Changing a minibinder against a Variovorax CHRD domain protein

The target is a CHRD domain protein from Variovorax.

Target sequence: MMKILPLVVALALAACAQTDTSTSSMDTADVPAILTGAMEVPPVQTTSTGRALILVADDGTVSGIVEAPGMDGATALIEDDADAAVPVVVMLMPVADGRWEVPANTRLTPAQMSHHKAGKLHANVRSKAHPKGEVRAQLKSKPAAGATSAATK

Starting binder sequence: DDDFERELRRRFPGSRRERRRMQRNMARSIRRDLAREPGLSRETRRRIYREKRRKYFEQMRNYLEGQ

In silico complex, binder last:
């Protein structure tokens, strides 16, 4: 018995609908970050975990997803460690329980991009039990300093 | 208009310009999601839009309550 196959599943993710992202053929820049309570500041004791696949392009465009199931009243954000006055970079769009997407047309300011290159942006999932954050991961970026330091590896 | 939603946006951190962009990006994201489903009736699209918008503002409320 043949069932109808989903036609447009991957279209939004990479502009290449035929790209089978279920394979593990990621480039080094696309490794998911693992969100844990130990990464919170201060650390949070929880059994919850999450993962974020967030891409920041050279022009500051942000895309990706966060998954962190099992938390009540959860909100996913990208936050800036270096901006105490405006720490929120973006609040993610809820797409299912425990799953969020970066909103369309999300773009870092030049200051936020500089902070990202310094490793100062993080994904945070806040919950009813932990209103300041339950699981957290820093966003991965390429090294900010000396892109020509090929002698060190 | 929803005075509740307007009050939540006003309290959210950032400049007025940043908060307006946040609203535009939310609306654009919902429209992008709906465009992936071209067979929906106008009534169904409007209902889904309102539901997604409501969930977004629920998140904003949860954030502000937990600040």
């Amino acid at each position: 018995m043949m069932k109808i196959l989903p036609l447009v599943v991957a279209l939004a993710l990479a502009a290449c609908a035929q790209t089978d992202t279920s394979t593990s053929s990621m480039d080094t820049a696309d490794v998911p970050a693992i969100l844990t309570g130990a990464m919170e500041v201060p650390p949070v004791q929880t059994t919850s975990t999450g993962r974020a696949l967030i891409l920041v392009a050279d022009d500051g465009t942000v895309s990706g997803i966060v998954e962190a199931p099992g938390m009540d009243g959860a909100t996913a954000l990208i936050e800036d460690d270096a901006d105490a006055a405006v720490p929120v970079v973006v609040m993610l769009m809820p797409v299912a329980d425990g799953r969020w997407e970066v909103p369309a047309n999300t773009r870092l300011t030049p200051a936020q991009m500089s902070h990202h290159k310094a490793g100062k942006l993080h994904a945070n999932v806040r919950s009813k039990a932990h209103p300041k954050g339950e699981v957290r991961a820093q966003l991965k970026s390429k090294p900010a300093a000396g892109a020509t330091s090929a002698a060190t590896k | 208009d929803d005075d509740f939603e307007r009050e939540l946006r006003r309290r959210f951190p950032g400049s007025r310009r940043e908060r307006r962009r946040m609203q535009r990006n939310m609306a654009r994201s919902i429209r992008r999601d709906l465009a992936r489903e071209p067979g929906l009736s106008r009534e169904t699209r409007r209902r889904i839009y309102r539901e997604k918008r409501r969930k977004y503002f629920e998140q904003m409320r949860n954030y502000l309550e937990g600040q």

All structures and outcomes here are computed predictions about the binding interface, not measurements.

Q: In the binder, Phe12 touches target Val88, Asn25 hydrogen-bonds to the backbone of target Asn105, and Gln59 hydrogen-bonds to the target's Trp100 and Leu92 backbone. What does changing phenylalanine 12 to tryptophan, asparagine 25 to leucine and glutamine 59 to methionine do to affinity?

A: It reduces predicted affinity, so the starting design remains the parent sequence. Trp12 meets target Met91, Leu25 meets target Asn105 and Thr106, and Met59 keeps the glutamine's packing partners. The lost hydrogen bonds may matter, though no change is tested separately.

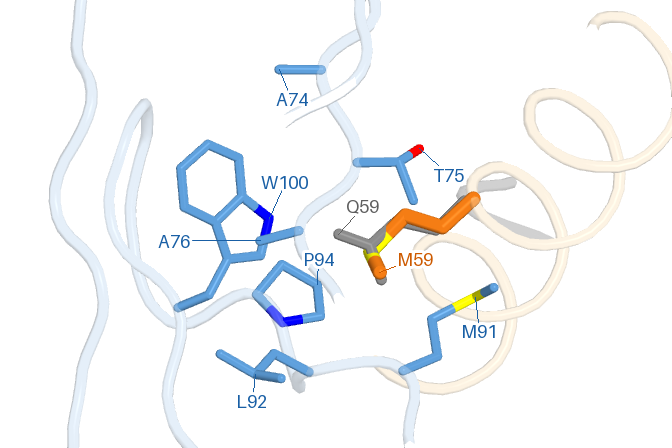
Glutamine 59 to methionine near target Thr75, Leu92 and Trp100, with the old side chain gray, the new one orange and target residues blue. Only one of the repeated predictions is pictured each time, with dashes for its possible hydrogen bonds; the discussion ignores those that don't recur across predictions.

Q: Binder Gly66, at the end of helix 3, grazes target Pro131 and Lys132. Would glycine 66 to alanine disrupt binding?

A: Yes, predicted binding is badly disrupted. The binder sits differently, with Ala66 against target Met91. The glycine's faint contacts do not explain so large an effect.

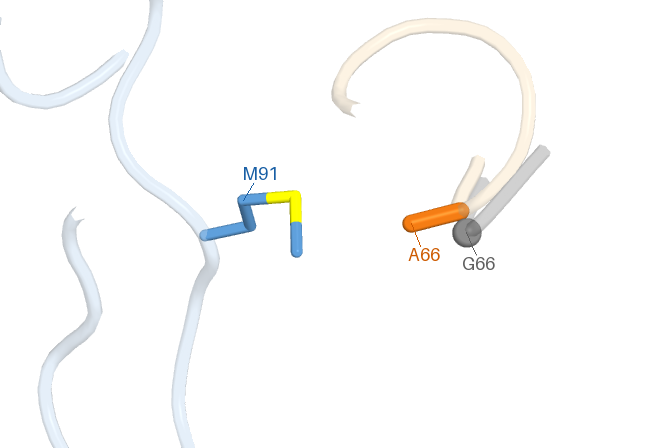
Glycine 66 to alanine near target Met91, with the old binder laid onto the new pose.

Q: Binder Gly14 brushes target Val86, Gln59 bonds to target Leu92 and Trp100, and Tyr63 rests on target Leu77, Val88 and Arg126. What happens to binding with glycine 14 to methionine, glutamine 59 to tyrosine and tyrosine 63 to phenylalanine?

A: It is predicted to fall sharply, and the mutant cannot be placed reliably. Losing the glutamine's amide is a plausible cause, but the other changes may contribute.

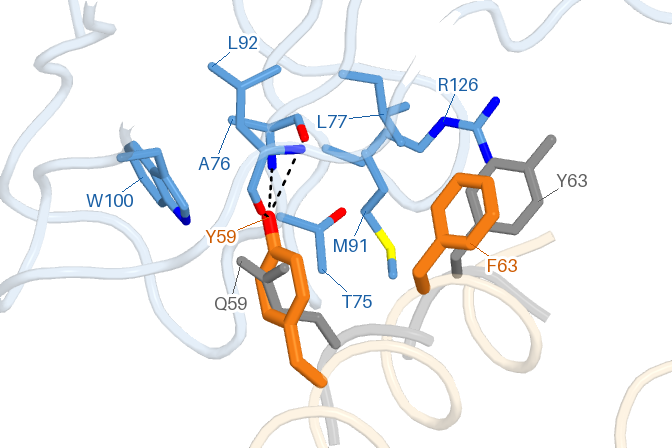
Glutamine 59 to tyrosine and tyrosine 63 to phenylalanine near target Leu77, Trp100 and Arg126.

Q: Besides its hydrogen bonds, binder Gln59 in helix 3 lies against target Thr75, Met91 and Pro94. Is glutamine 59 to asparagine affinity-enhancing, affinity-reducing or neutral?

A: Affinity-reducing, in the prediction. The binder shifts, and Asn59 touches target Ala74 and Pro94, bonding to the Ala74 backbone. Asparagine keeps the amide but is one carbon shorter, probably too short for the original partners.

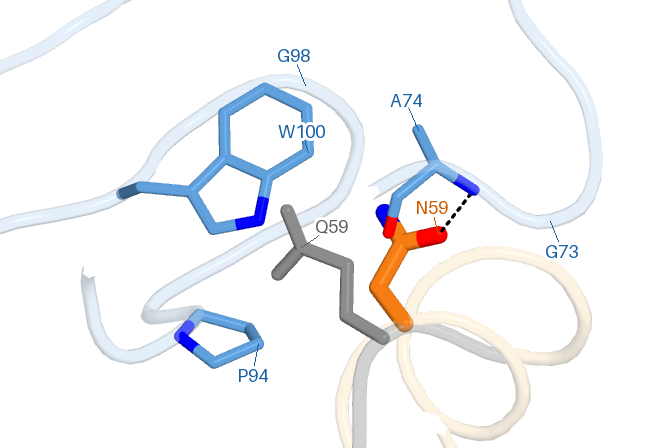
Glutamine 59 to asparagine near target Ala74 and Pro94, with the old binder laid onto the new pose.

Q: Binder Ser29 bonds to the backbone of target Ala104, Tyr56 covers target Met91 and Met93, and Gln59 reaches target Leu92 and Trp100. With serine 29 to asparagine, tyrosine 56 to arginine and glutamine 59 to serine, is binding better or worse than in the parent sequence?

A: Far worse, as modelled, with no dependable placement. Serine probably cannot span the glutamine's distance, and charged arginine may suit the methionines poorly, but these effects cannot be separated.

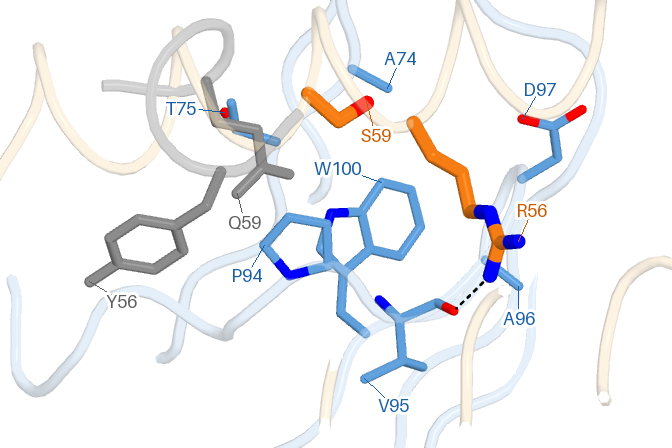
Glutamine 59 to serine and tyrosine 56 to arginine near target Pro94, Val95 and Trp100.

Q: Binder Gln59 offers its amide to target Leu92 and Trp100. Please excuse the basic question, but what does glutamine 59 to isoleucine do to affinity?

A: It greatly reduces predicted affinity, and no convincing complex forms. Isoleucine's side chain cannot hydrogen-bond, which likely removes an anchor.

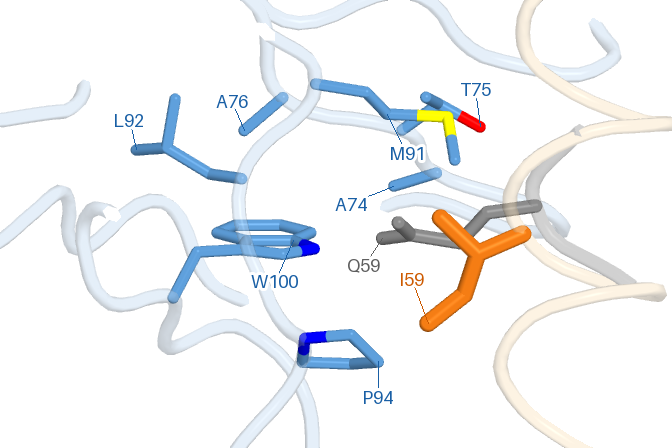
Glutamine 59 to isoleucine near target Leu92 and Trp100, overlaid on the parent's pose.

Q: Binder Asn25 contacts target Ala104 and Asn105, while binder Tyr56 and Gln59 share target Met91. Would asparagine 25 to aspartate, tyrosine 56 to tryptophan and glutamine 59 to asparagine disrupt binding?

A: Yes, severely in the prediction, leaving the binder's position uncertain. Asn59 alone costs less, which suggests that at least one of the other changes adds harm.

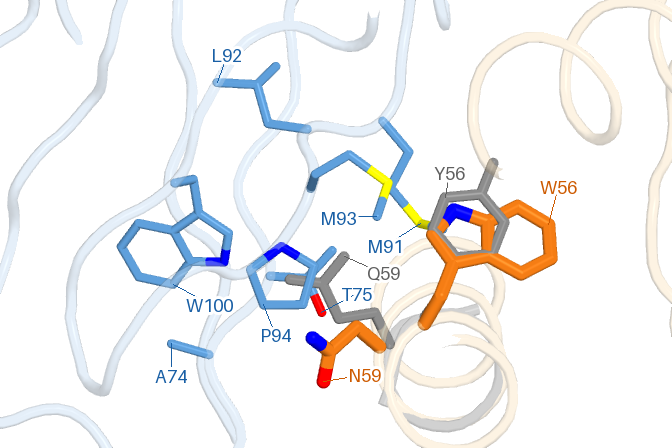
Glutamine 59 to asparagine and tyrosine 56 to tryptophan near target Met91, Met93 and Trp100, overlaid on the parent's pose.

Q: Binder Phe12 touches target Val88, Asn25 bonds to target Asn105, and Tyr56 lies on target Met91 and Met93. What happens to binding with phenylalanine 12 to tyrosine, asparagine 25 to valine and tyrosine 56 to methionine?

A: It is expected to drop steeply. No trustworthy arrangement emerges even with Gln59 intact. Losing the Asn25 hydrogen bond or the ring at position 56 could be responsible.

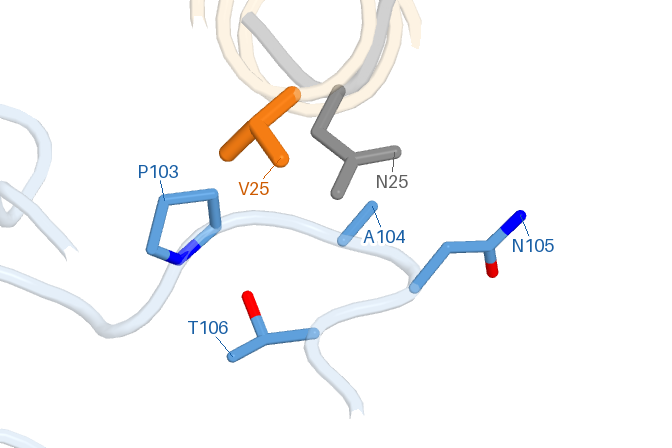
Asparagine 25 to valine near target Ala104 and Asn105, overlaid on the parent's pose.

Q: Binder Tyr56 extends from helix 3 onto target Met91 and Met93. How would you classify tyrosine 56 to tryptophan alone: affinity-enhancing, affinity-reducing or neutral?

A: Strongly affinity-reducing, as computed, with no reliable pose. Methionines generally pack well with aromatic rings, so the larger ring may simply not fit.

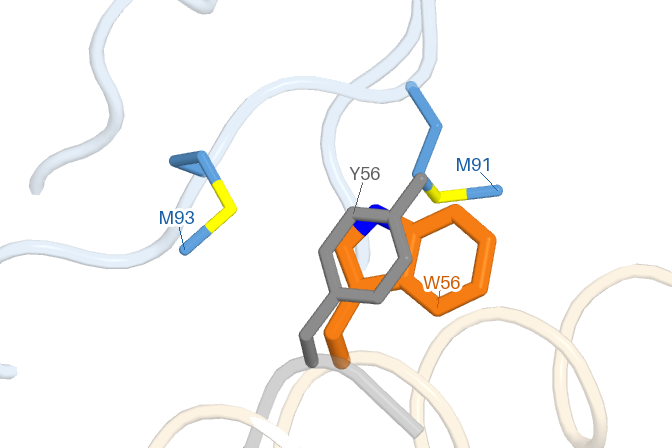
Tyrosine 56 to tryptophan beside target Met91 and Met93.

Q: Binder Gln59 makes polar contacts with target Leu92 and Trp100. Does glutamine 59 to threonine leave binding better or worse than in the parent sequence?

A: Much worse, by prediction, and the binder has no clear placement. Threonine is polar, but probably too short to reach those partners.

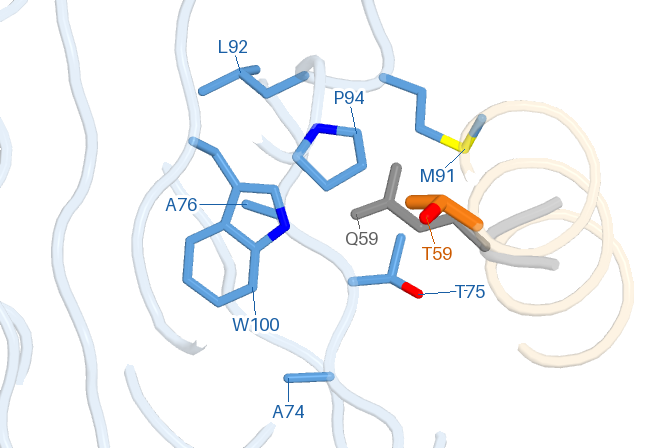
Glutamine 59 to threonine near target Leu92 and Trp100, overlaid on the parent's pose.

Q: Binder Met22 touches target Met91, Lys55 skims target Pro94, and Gln59 contacts both. What do methionine 22 to leucine, lysine 55 to asparagine and glutamine 59 to valine do to affinity?

A: They reduce predicted affinity greatly, leaving no credible complex. Valine's lack of an amide may be enough, although this mutant does not isolate it.

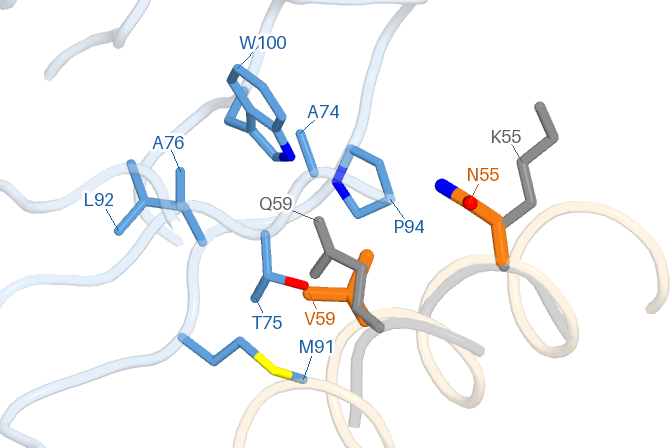
Glutamine 59 to valine and lysine 55 to asparagine near target Pro94 and Trp100, overlaid on the parent's pose.

Q: Binder Gln59 nestles among target Thr75, Met91 and Pro94 while making its hydrogen bonds. Would glutamine 59 to leucine disrupt binding?

A: Yes, modelled binding is heavily disrupted and the pose is unresolved. Similar bulk apparently cannot replace the hydrogen bonds.

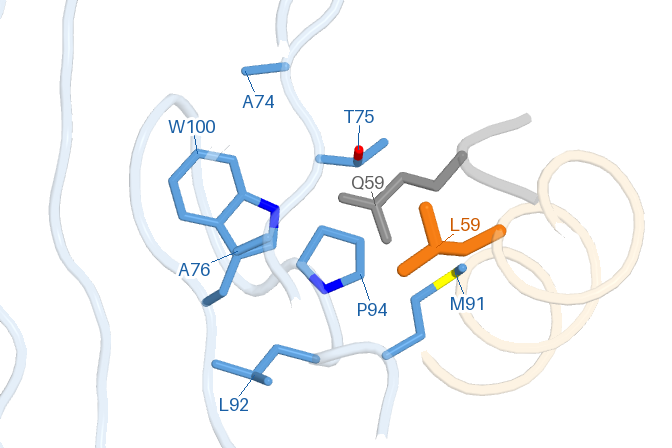
Glutamine 59 to leucine near target Thr75, Met91 and Pro94.

Q: Binder Pro13 sits in a loop, only just reaching target Val86 and Val88. What happens to binding with proline 13 to lysine?

A: It is predicted to go far down, without a settled pose, so the parent sequence is still the starting design. The contacts do not explain this; perhaps proline's rigidity shapes the loop.

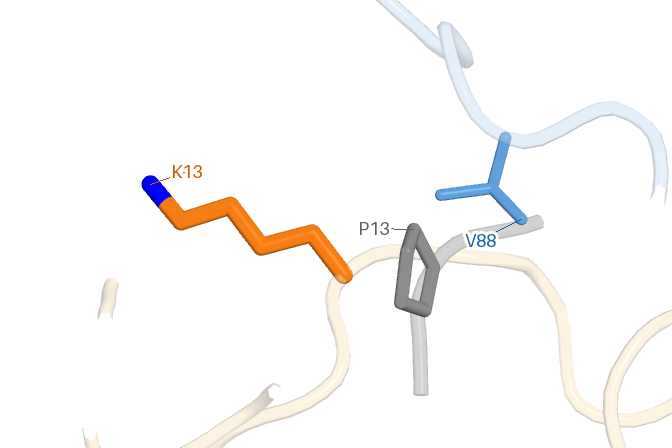
Proline 13 to lysine near target Val88.

Q: Binder Arg28, in helix 2, leans on target Ala104 and Asn105. Is arginine 28 to valine affinity-enhancing, affinity-reducing or neutral?

A: Affinity-enhancing, as predicted, and this mutant becomes the parent sequence. Val28 keeps the Ala104 contact, and binder Gln67 gains a distant hydrogen bond to target Arg126. A compact nonpolar group may suit the alanine better than a long charged one.

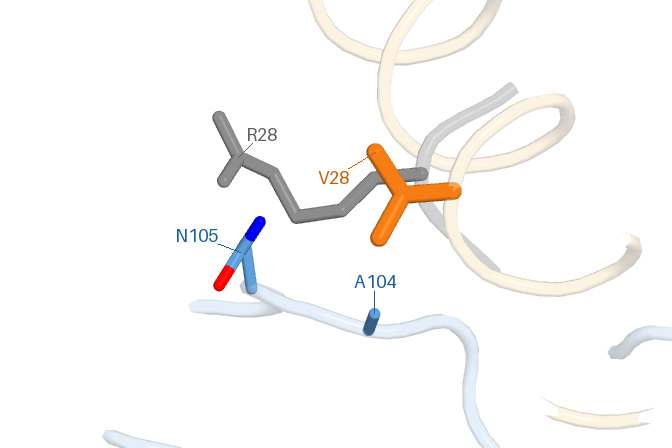
Arginine 28 to valine beside target Ala104 and Asn105.

Q: Binder Ser29 contacts target Met93 and Ala104, Tyr56 covers target Met91 and Met93, and the Gly66 backbone now bonds to target Lys132. Do serine 29 to threonine, tyrosine 56 to phenylalanine and glycine 66 to alanine leave binding better or worse?

A: Better, as modelled, and all three join the parent sequence. Thr29 keeps the Ala104 backbone bond and Met93 contact while adding target Glu101 and Pro103. Phe56 stays on both methionines, and Ala66 touches target Pro131. Binder Lys52 gains contacts with target Met93 and the Val95 backbone, while binder Met26, Val28 and Gln67 lose contacts.

Threonine's extra methyl may improve packing, but no single change can take the credit. Ala66 is harmful alone in the starting design, so its effect seems to depend on context.

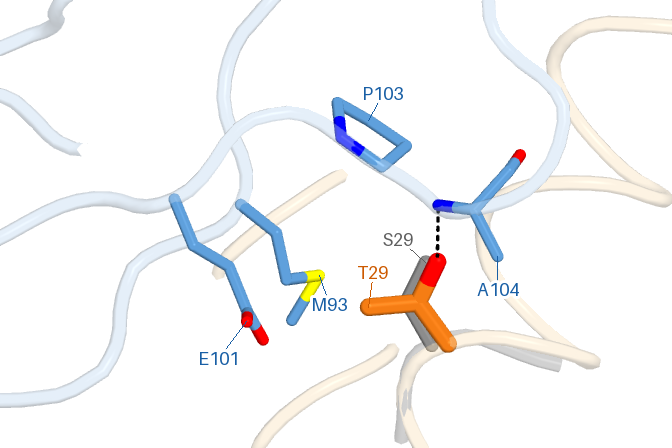
Serine 29 to threonine among target Met93, Glu101, Pro103 and Ala104.

Q: Binder Asp33, in helix 2, sits near target Glu101, which is also negative. What does aspartate 33 to arginine do to affinity?

A: It sharply reduces predicted affinity and is not kept. Arg33 touches target Val95 and forms a salt bridge with Glu101, but binder Arg32 loses its own bridge there. Binder Phe12 and Lys52 also leave target Met91 and Met93, respectively. The new arginine may compete with its neighbor and unsettle the packing.

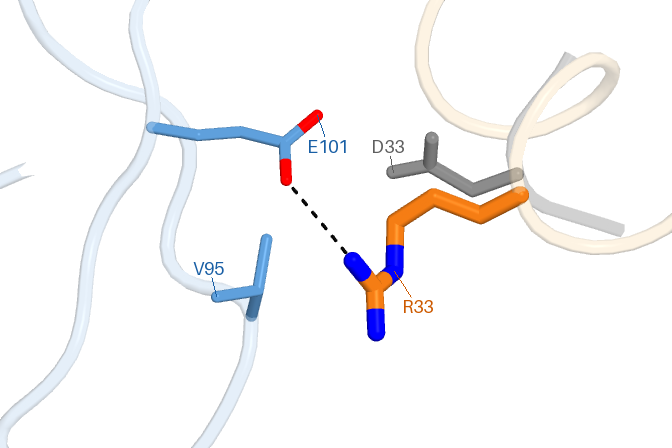
Aspartate 33 to arginine near target Val95 and Glu101.

The best design combines arginine 28 to valine, serine 29 to threonine, tyrosine 56 to phenylalanine and glycine 66 to alanine, and is predicted to bind far better than the start.

Final sequence: DDDFERELRRRFPGSRRERRRMQRNMAVTIRRDLAREPGLSRETRRRIYREKRRKFFEQMRNYLEAQ

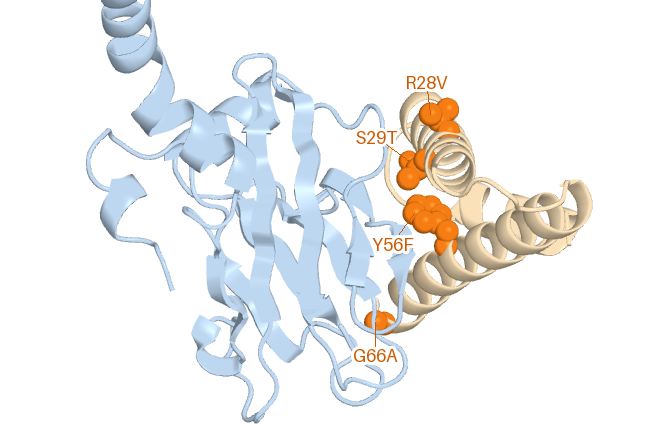
The final complex, with the target pale blue, the binder pale orange and the changed side chains as orange spheres.

The predictions favor a binder that covers target Met91 and Met93 with nonpolar groups and hydrogen-bonds to nearby backbone. On binder helix 3, that means glutamine at 59, whose length and amide both appear necessary, and phenylalanine or tyrosine at 56, with Met60 and Tyr63 extending the packing. On helix 2, they favor valine over arginine at 28 and retain a small hydroxyl-bearing residue at 29, the backbone bonds of Asn25 and the salt bridge from Arg32 to target Glu101, though these last three are not tested in isolation. They argue against replacing binder Gln59, and against tryptophan at 56, lysine at 13 or arginine at 33, however attractive that charge pairing looks.